# Shaping a minibinder against glutathione transferase

The starting design is a helical, 77-residue minibinder that rests its fourth helix against a tetrapod glutathione transferase, with support from its second and third helices.

Target: MADLTLYLDLMSQPCRSVYIFAKANKIPFNNHQVRLFKGDHFSEEFGKVNVLRKVPALKDGDFLMAESTAMLLYMARKYKTPDHWYPSDLQKCARVDEYLAWQHTNTRPHGSKVFWVKCLTPLILGQEAPAEKVDAVVTEFNTSMKNLEEKFLGDKLFIAGDEISVADLVAIVEIMQVMAGDINPFDDRPKLAAWKKRVVEALGEELFMEAHKEILNSKQMASEPLPPELLEFLKCKLQAMK

Starting design: SKKEILEKALRLLESGNYKEAIKILLKLAKEGDFDSIQVIVKVSNYVEEDGNFSPSIARFLDSLVIILAMFDEGFFQ

A model of the two together, with the target as the first chain:
Amino acid sequence: MADLTLYLDLMSQPCRSVYIFAKANKIPFNNHQVRLFKGDHFSEEFGKVNVLRKVPALKDGDFLMAESTAMLLYMARKYKTPDHWYPSDLQKCARVDEYLAWQHTNTRPHGSKVFWVKCLTPLILGQEAPAEKVDAVVTEFNTSMKNLEEKFLGDKLFIAGDEISVADLVAIVEIMQVMAGDINPFDDRPKLAAWKKRVVEALGEELFMEAHKEILNSKQMASEPLPPELLEFLKCKLQAMK
Amino acid sequence: SKKEILEKALRLLESGNYKEAIKILLKLAKEGDFDSIQVIVKVSNYVEEDGNFSPSIARFLDSLVIILAMFDEGFFQ
Repeated sequence: MADLTLYLDLMSQPCRSVYIFAKANKIPFNNHQVRLFKGDHFSEEFGKVNVLRKVPALKDGDFLMAESTAMLLYMARKYKTPDHWYPSDLQKCARVDEYLAWQHTNTRPHGSKVFWVKCLTPLILGQEAPAEKVDAVVTEFNTSMKNLEEKFLGDKLFIAGDEISVADLVAIVEIMQVMAGDINPFDDRPKLAAWKKRVVEALGEELFMEAHKEILNSKQMASEPLPPELLEFLKCKLQAMK
Repeated sequence: SKKEILEKALRLLESGNYKEAIKILLKLAKEGDFDSIQVIVKVSNYVEEDGNFSPSIARFLDSLVIILAMFDEGFFQ
């Protein structure tokens, strides 16, 4: 058995980045499923793995850690993956670090908001989110896409230059979450569309599609309305928030 | 104690008293602390593993757990 365990739910974008990285680099690991929508992350057992109760998480022997970007760098260093993933070249590494830092407050939250407004709201409430809410989260995400294209990609093949890095991997999994909400950010962005094709080719199409199968098939949930008691609870809970 | 509340919820479900079990589960959900949510998750797992409960209570529990997970992630902000 491998000494490395990855605690993952592939519905989660950062989990897909960790999964794809490990698989693409042939890193052996135990895949421990943490089903977020079954509440596995609330268990006492998972709290001992990650007190923050978030996925992904990593166990390496007695060593525990969280934070997907840190986990990617940990694995790249431990398993001495090809240099292009996290370049030793100072300026290429700086481009990777720059994107990884920026995305925490930009593509990561913006992509997540699109997903819950477009996919999760209809599942829970039985109706589409208001058009104004949809427009707001899509506009915010499009700002991140503009900056990704103009600032971080520019005229390069990949964010750090001529080769794929963890920055490209982190970026593409966020975009795929938005595509699960029937938003196609590539339609009017041929440069990003070409970049996506290069990233998928570098990762391997079969692996990429395997990792995204669950999120891309998440659109269809129950067509039945929520039980009345639960809908009333939800309404009261939402009112108490504001 | 949360152990006693868990046991009461399970007895109500096994006796078919779903209305009272739902009241207990919703009270725990309103409290919203970790220990209360864990009771709800334990009840949900029990219903799933047993397989003999009505689809309506199974769906209620599945939906409740999903909602609690979404609040924990801040999706309702």

On binder helix 4, I66, I67 and M70 cover a hydrophobic patch formed by target F37, L120 and I124, while D62 and D72 make salt bridges to target K38 and K54. Helix 2 leans on target F233, and helix 3 on target F42. All structures and binding effects here come from computation rather than experiment.

Each candidate makes several swaps in the working design, the best binder so far, and is compared with it.

## I22R + S56E + M70F + F71L

Q: What do these swaps do to the starting design?

A: I22R + S56E + M70F + F71L is predicted to be beneficial and becomes the working design. Where M70 met only target L120, F70 nestles among W116, L120, T121, I124 and L234. L71 keeps target K237 and adds L234, R22 gains a salt bridge to target E229, and position 56 still has no lasting contact. Fuller hydrophobic packing and the new charge pair may both help.

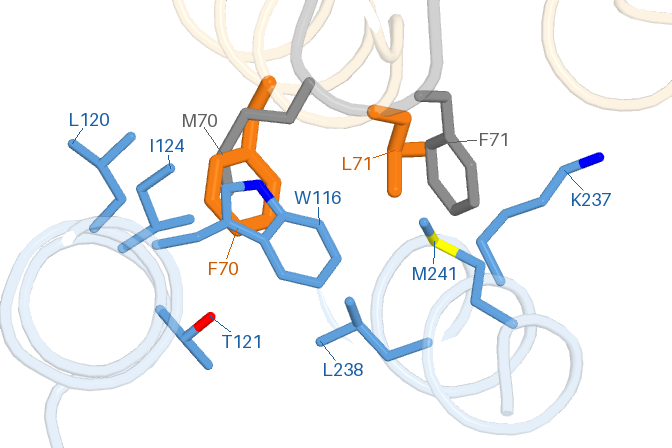
M70F + F71L near target W116, L120, I124 and K237, with old side chains gray, new ones orange and target residues blue. Here and below, any dashes link polar atoms that lie close in one sampled model; the description keeps to bonds found in a majority of the models.

## F60M + L64F + E73D

Q: How does moving a phenylalanine along helix 4 and shortening a loop acid turn out?

A: The prediction for F60M + L64F + E73D is strongly deleterious. F60 lay against target P227, E229 and L230, and L64 shared L230. Reshaping this pair may spoil the fit, but the candidate cannot be placed reliably, so its contacts are unknown.

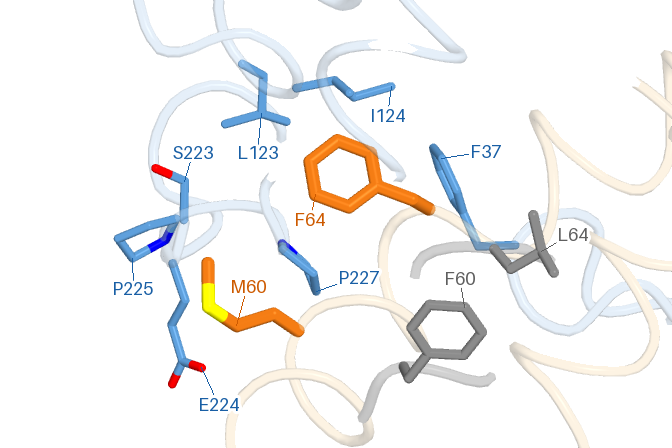
Overlay of F60M + L64F near target F37, I124 and P227.

## L64V + A69F + G74Y

Q: What follows from a smaller residue at 64 and two added rings?

A: L64V + A69F + G74Y is predicted to be highly deleterious, and no dependable pose emerges. L64 touched target L230, while A69 only grazed target L36, H41 and F42, and G74 target K54. The rings may lack room, and valine may fall short of leucine's reach.

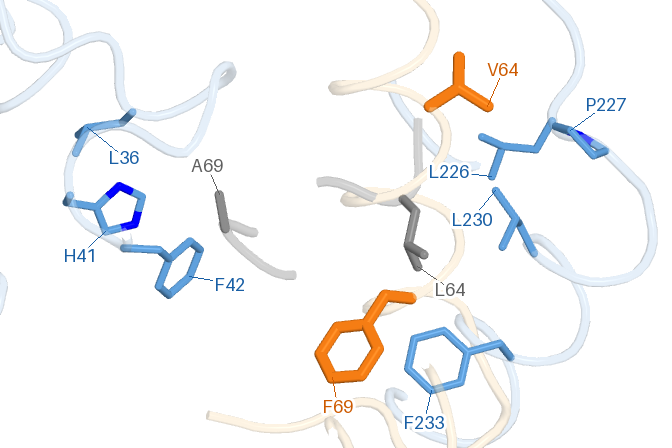
Overlay of L64V + A69F beside target L36, H41, F42 and L230.

## L26F + V41S + R59W

Q: How does one swap in each contacting helix fare?

A: A strongly deleterious effect is predicted for L26F + V41S + R59W, with the binder's placement uncertain. L26 rested on target E229 and F233, and V41 on target F42. R59 paired with target E224 and hydrogen-bonded to the P225 backbone. Serine offers less hydrophobic surface and tryptophan cannot form the salt bridge, either of which could matter.

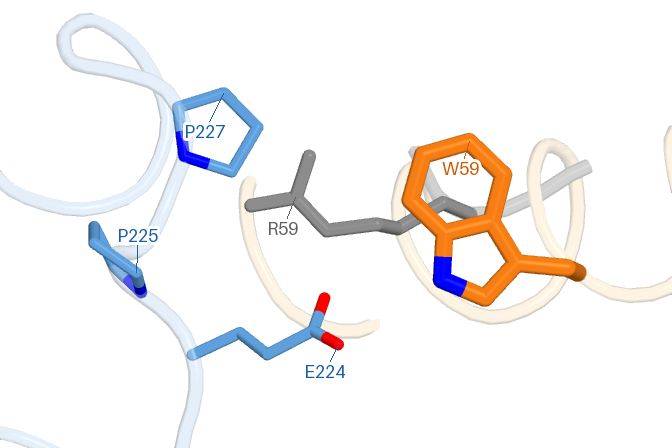
Overlay of R59W at target E224, P225 and P227.

## K30R + R59V + D62Y + D72N

Q: What happens when four charged residues are replaced?

A: K30R + R59V + D62Y + D72N is predicted to be markedly deleterious. V59 loses target E224 and P225, and N72 keeps target F42 but forfeits the K54 salt bridge. Position 62 trades a faint contact with target K38 for one with M221. New hydrogen bonds involving backbone atoms, from R30 to target K237 and binder Q38 to target F42, apparently cannot compensate.

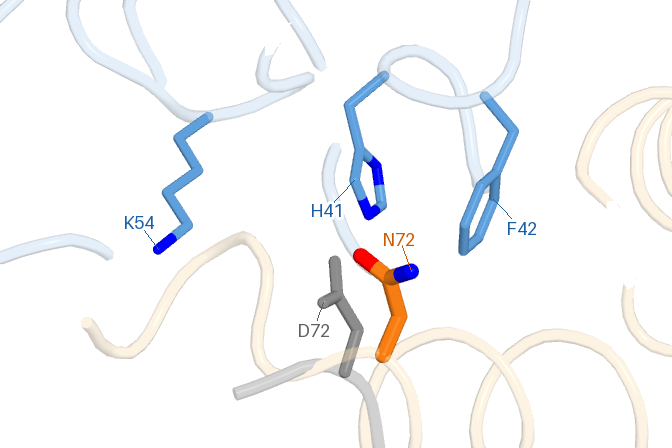
D72N beside target H41, F42 and K54.

## V41I + V65H + L68G + L71V

Q: What comes of exchanging these valines and leucines?

A: V41I + V65H + L68G + L71V is expected to be strongly deleterious and yields no trustworthy pose. The original side chains met target F42, K38, F233 and the L234/K237 pair, respectively. Glycine removes a packing side chain and tends to loosen helices, making it one plausible cause.

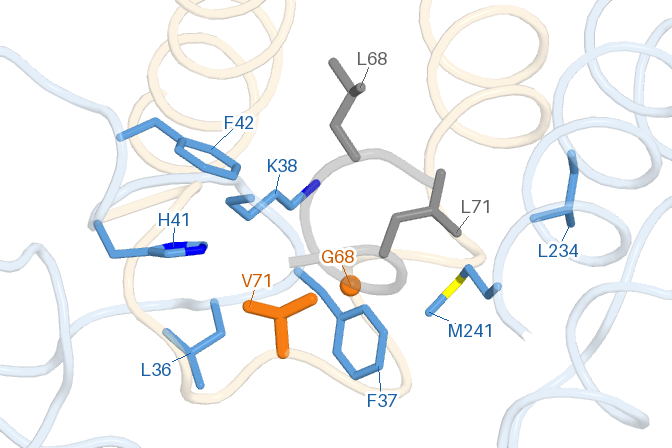
Overlay of L71V + L68G near target F37, F42 and L234.

## F34Y + R59H + I66M + F75M

Q: What is the effect of bringing in tyrosine, histidine and two methionines?

A: F34Y + R59H + I66M + F75M is predicted to be beneficial, and all four swaps carry forward. Y34 meets target F42 as well as R53. H59 gives up the salt bridge but still touches target E224, keeps the P225 backbone hydrogen bond and adds P227, suggesting that a full positive charge is dispensable here. M66 retains target F37 and I124. M75 leaves target L36 and F37, while binder E73 gains a backbone hydrogen bond with target W116.

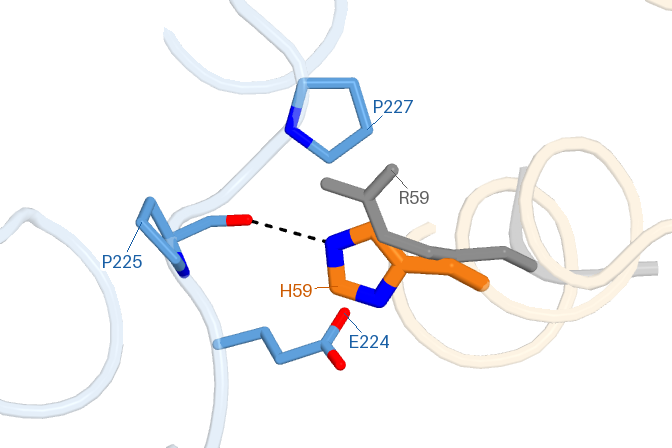
R59H against target E224, P225 and P227.

## R22H + K30L + F70W

Q: How does a larger ring at 70 combine with two helix 2 swaps?

A: The predicted effect of R22H + K30L + F70W is strongly deleterious, which the contacts do little to explain. H22 hydrogen-bonds to target E229, L30 keeps target F233, and W70 adds target L238 to phenylalanine's partners, although binder E73 loses its bond to target W116. Touching more residues need not mean fitting better.

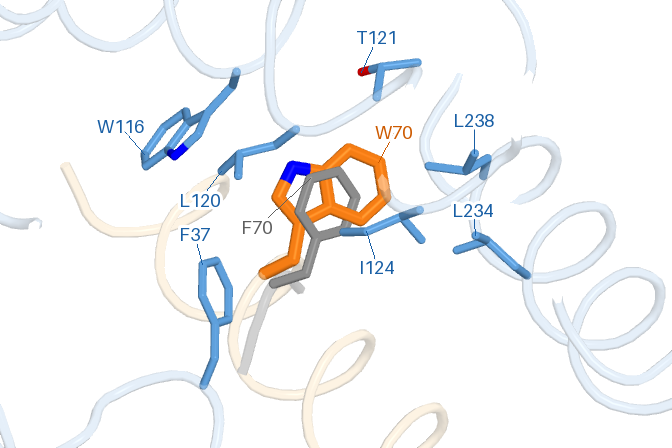
F70W among target W116, L120, I124, L234 and L238.

## A29V + F60Y + V65E + F76Y

Q: What if the contact face becomes bulkier and more polar?

A: A29V + F60Y + V65E + F76Y is predicted to be highly deleterious, leaving the pose unresolved. A29 sat against target F233, F60 against target P227, E229 and L230, V65 against target K38, and F76 against target L238 and M241. Burying hydroxyls or a charge at these largely nonpolar contacts may be costly.

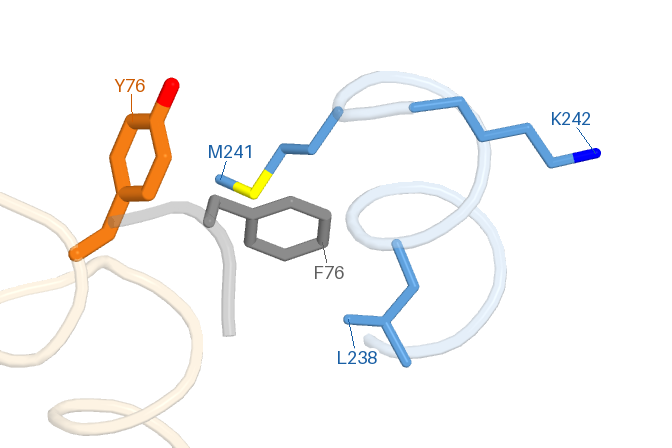
Overlay of F76Y near target L238, M241 and K242.

## I5T + P55K + G74A

Q: Do swaps at positions with little or no target contact matter?

A: A beneficial effect is predicted for I5T + P55K + G74A, which becomes the working design. The contacts do not explain it. None of the new residues holds the target steadily, position 74 stops brushing target W116, and binder D62 and E73 lose their bonds to target K38 and W116. An effect on the binder's own fold is possible.

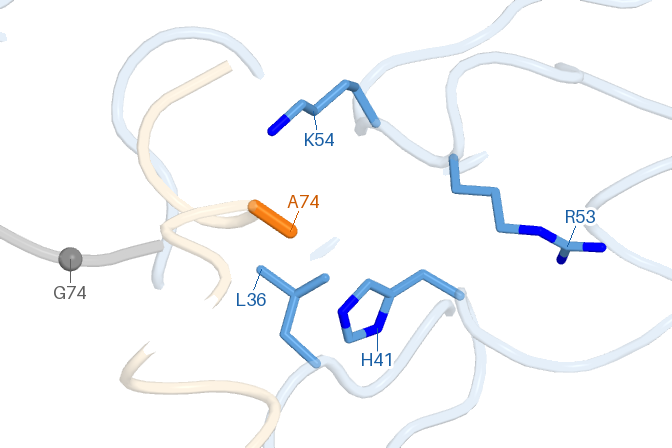
Overlay of G74A near target L36, H41, R53 and K54.

## Y34L + F70M + Q77H

Q: What results from replacing two aromatics and the last residue?

A: Y34L + F70M + Q77H is predicted to be severely deleterious. Y34 packed against and hydrogen-bonded to target F42 and R53, whereas L34 meets target L231. M70 touches target K237 instead of the W116 pocket, and position 77 stays peripheral. Such different partners suggest that the binder shifts without its aromatic anchors.

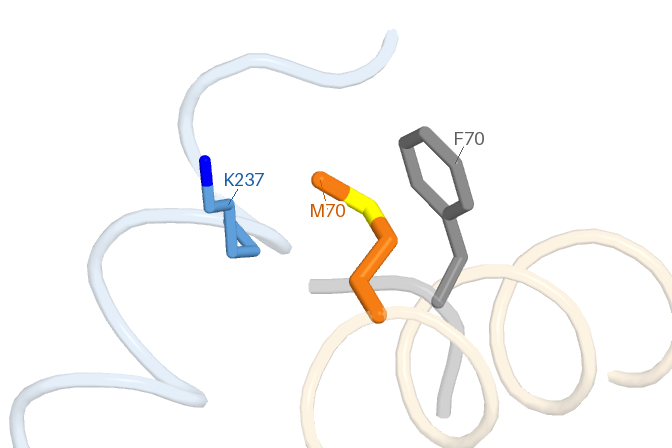
Overlay of F70M beside target K237.

## R22M + L26R + D72S + A74L

Q: How does the design respond to redistributed charges and an added leucine?

A: R22M + L26R + D72S + A74L is computed to be strongly deleterious, with no credible placement. Methionine cannot keep R22's salt bridge to target E229, and R26 puts a charge where leucine lay on target F233. Both may contribute. D72 had touched target F42, while A74 had no steady partner.

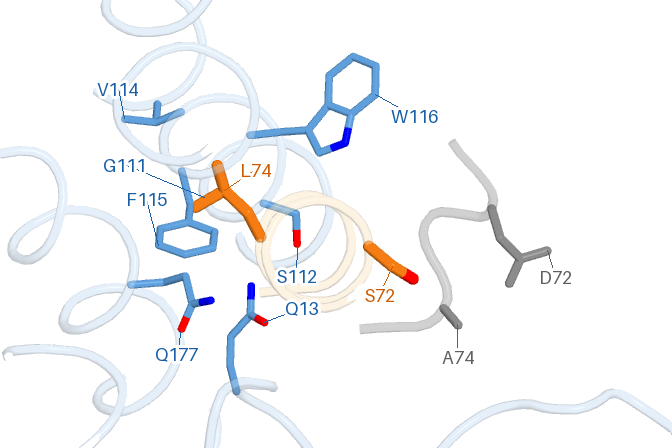
Overlay of A74L + D72S near target V114, F115 and W116.

## Y34F + K42M + D72N

Q: What does removing a hydroxyl and two charges do?

A: Y34F + K42M + D72N is predicted to be highly deleterious, and its pose is uncertain. Y34 hydrogen-bonded to target R53 and the F42 backbone, binder K42 paired with target E44, and D72 touched target F42. Earlier working designs managed with F34, so the combined polar losses may matter more than the hydroxyl alone.

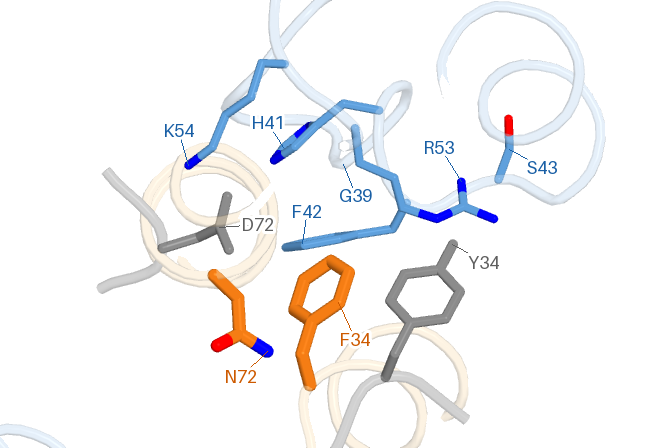
Overlay of Y34F + D72N around target F42, R53 and K54.

## L26V + A29S + L68F

Q: What happens when the residues around target F233 change together?

A: For L26V + A29S + L68F, the prediction is strongly deleterious, without a reliable pose. All three original residues touched target F233, and L68 also reached target F42. Shortening one, making another polar and enlarging the third probably disturbs a close fit.

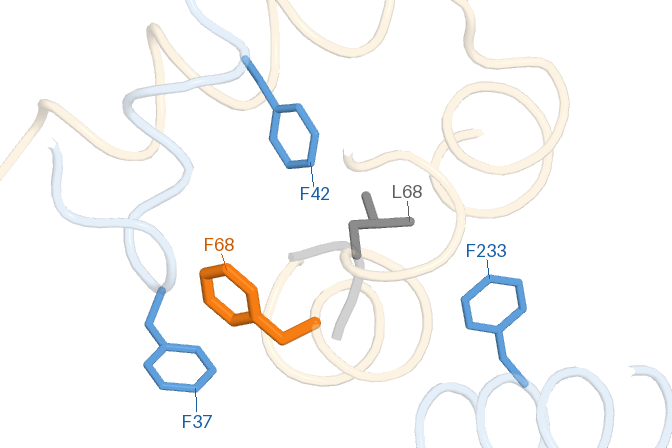
Overlay of L68F among target F37, F42 and F233.

## R22K + L68P + Q77A

Q: How do lysine, proline and alanine fare at these positions?

A: R22K + L68P + Q77A is predicted to be severely deleterious, and no clear binding arrangement appears. Lysine could in principle keep R22's pairing with target E229, and Q77 only skimmed target R108. Proline is the likeliest cause, since it can distort helix 4 where L68 bridged target F42 and F233.

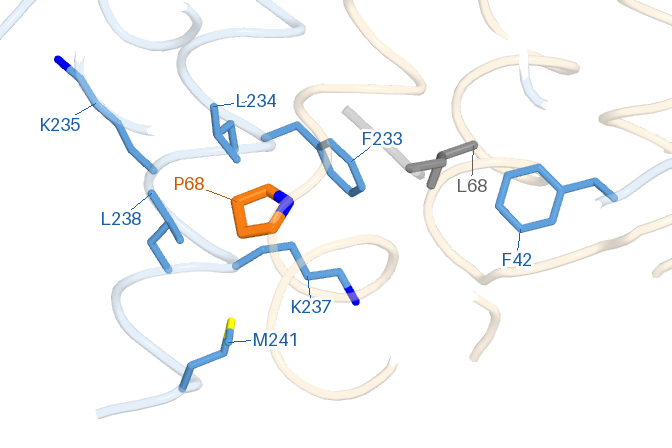
Overlay of L68P near target F42, F233 and L234.

## The resulting design

The best design combines I22R + S56E + M70F + F71L, F34Y + R59H + I66M + F75M and I5T + P55K + G74A. It is predicted to be a large improvement on the start, with a confidently modelled interface.

Final design: SKKETLEKALRLLESGNYKEARKILLKLAKEGDYDSIQVIVKVSNYVEEDGNFSKEIAHFLDSLVMILAFLDEAMFQ

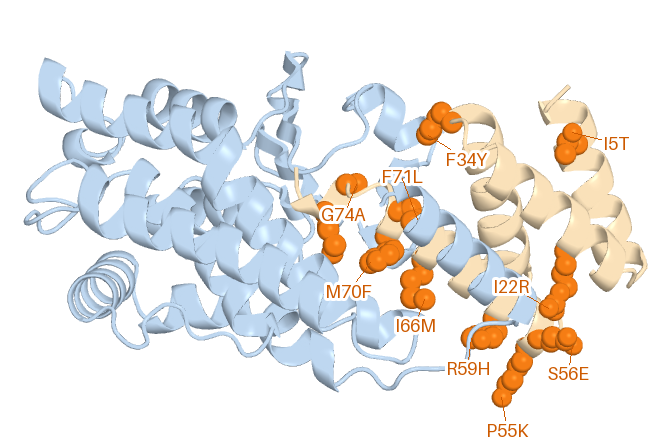
The final complex, with the target pale blue, the binder pale orange and side chains that differ from the start as orange spheres.

## What this target wants

Because swaps always come in groups, preferences at single positions are inferences. The predictions favor a hydrophobic face on binder helix 4: phenylalanine at 70 for target W116, L120, I124 and L234, phenylalanine at 60 for target P227 and L230, and nonaromatic, nonpolar side chains at 64 through 69 and at 71. Binder L26, A29 and L68 suit the space around target F233.

Around that core, they favor matched polar partners: arginine at 22 for target E229, lysine at 42 for target E44, tyrosine at 34 for target F42 and R53, and a hydrogen-bond donor at 59 for the target P225 backbone. They disfavor combinations that crowd the core with larger rings, bring polar groups into it, strip away the surrounding polar contacts, or put glycine or proline at 68 in helix 4.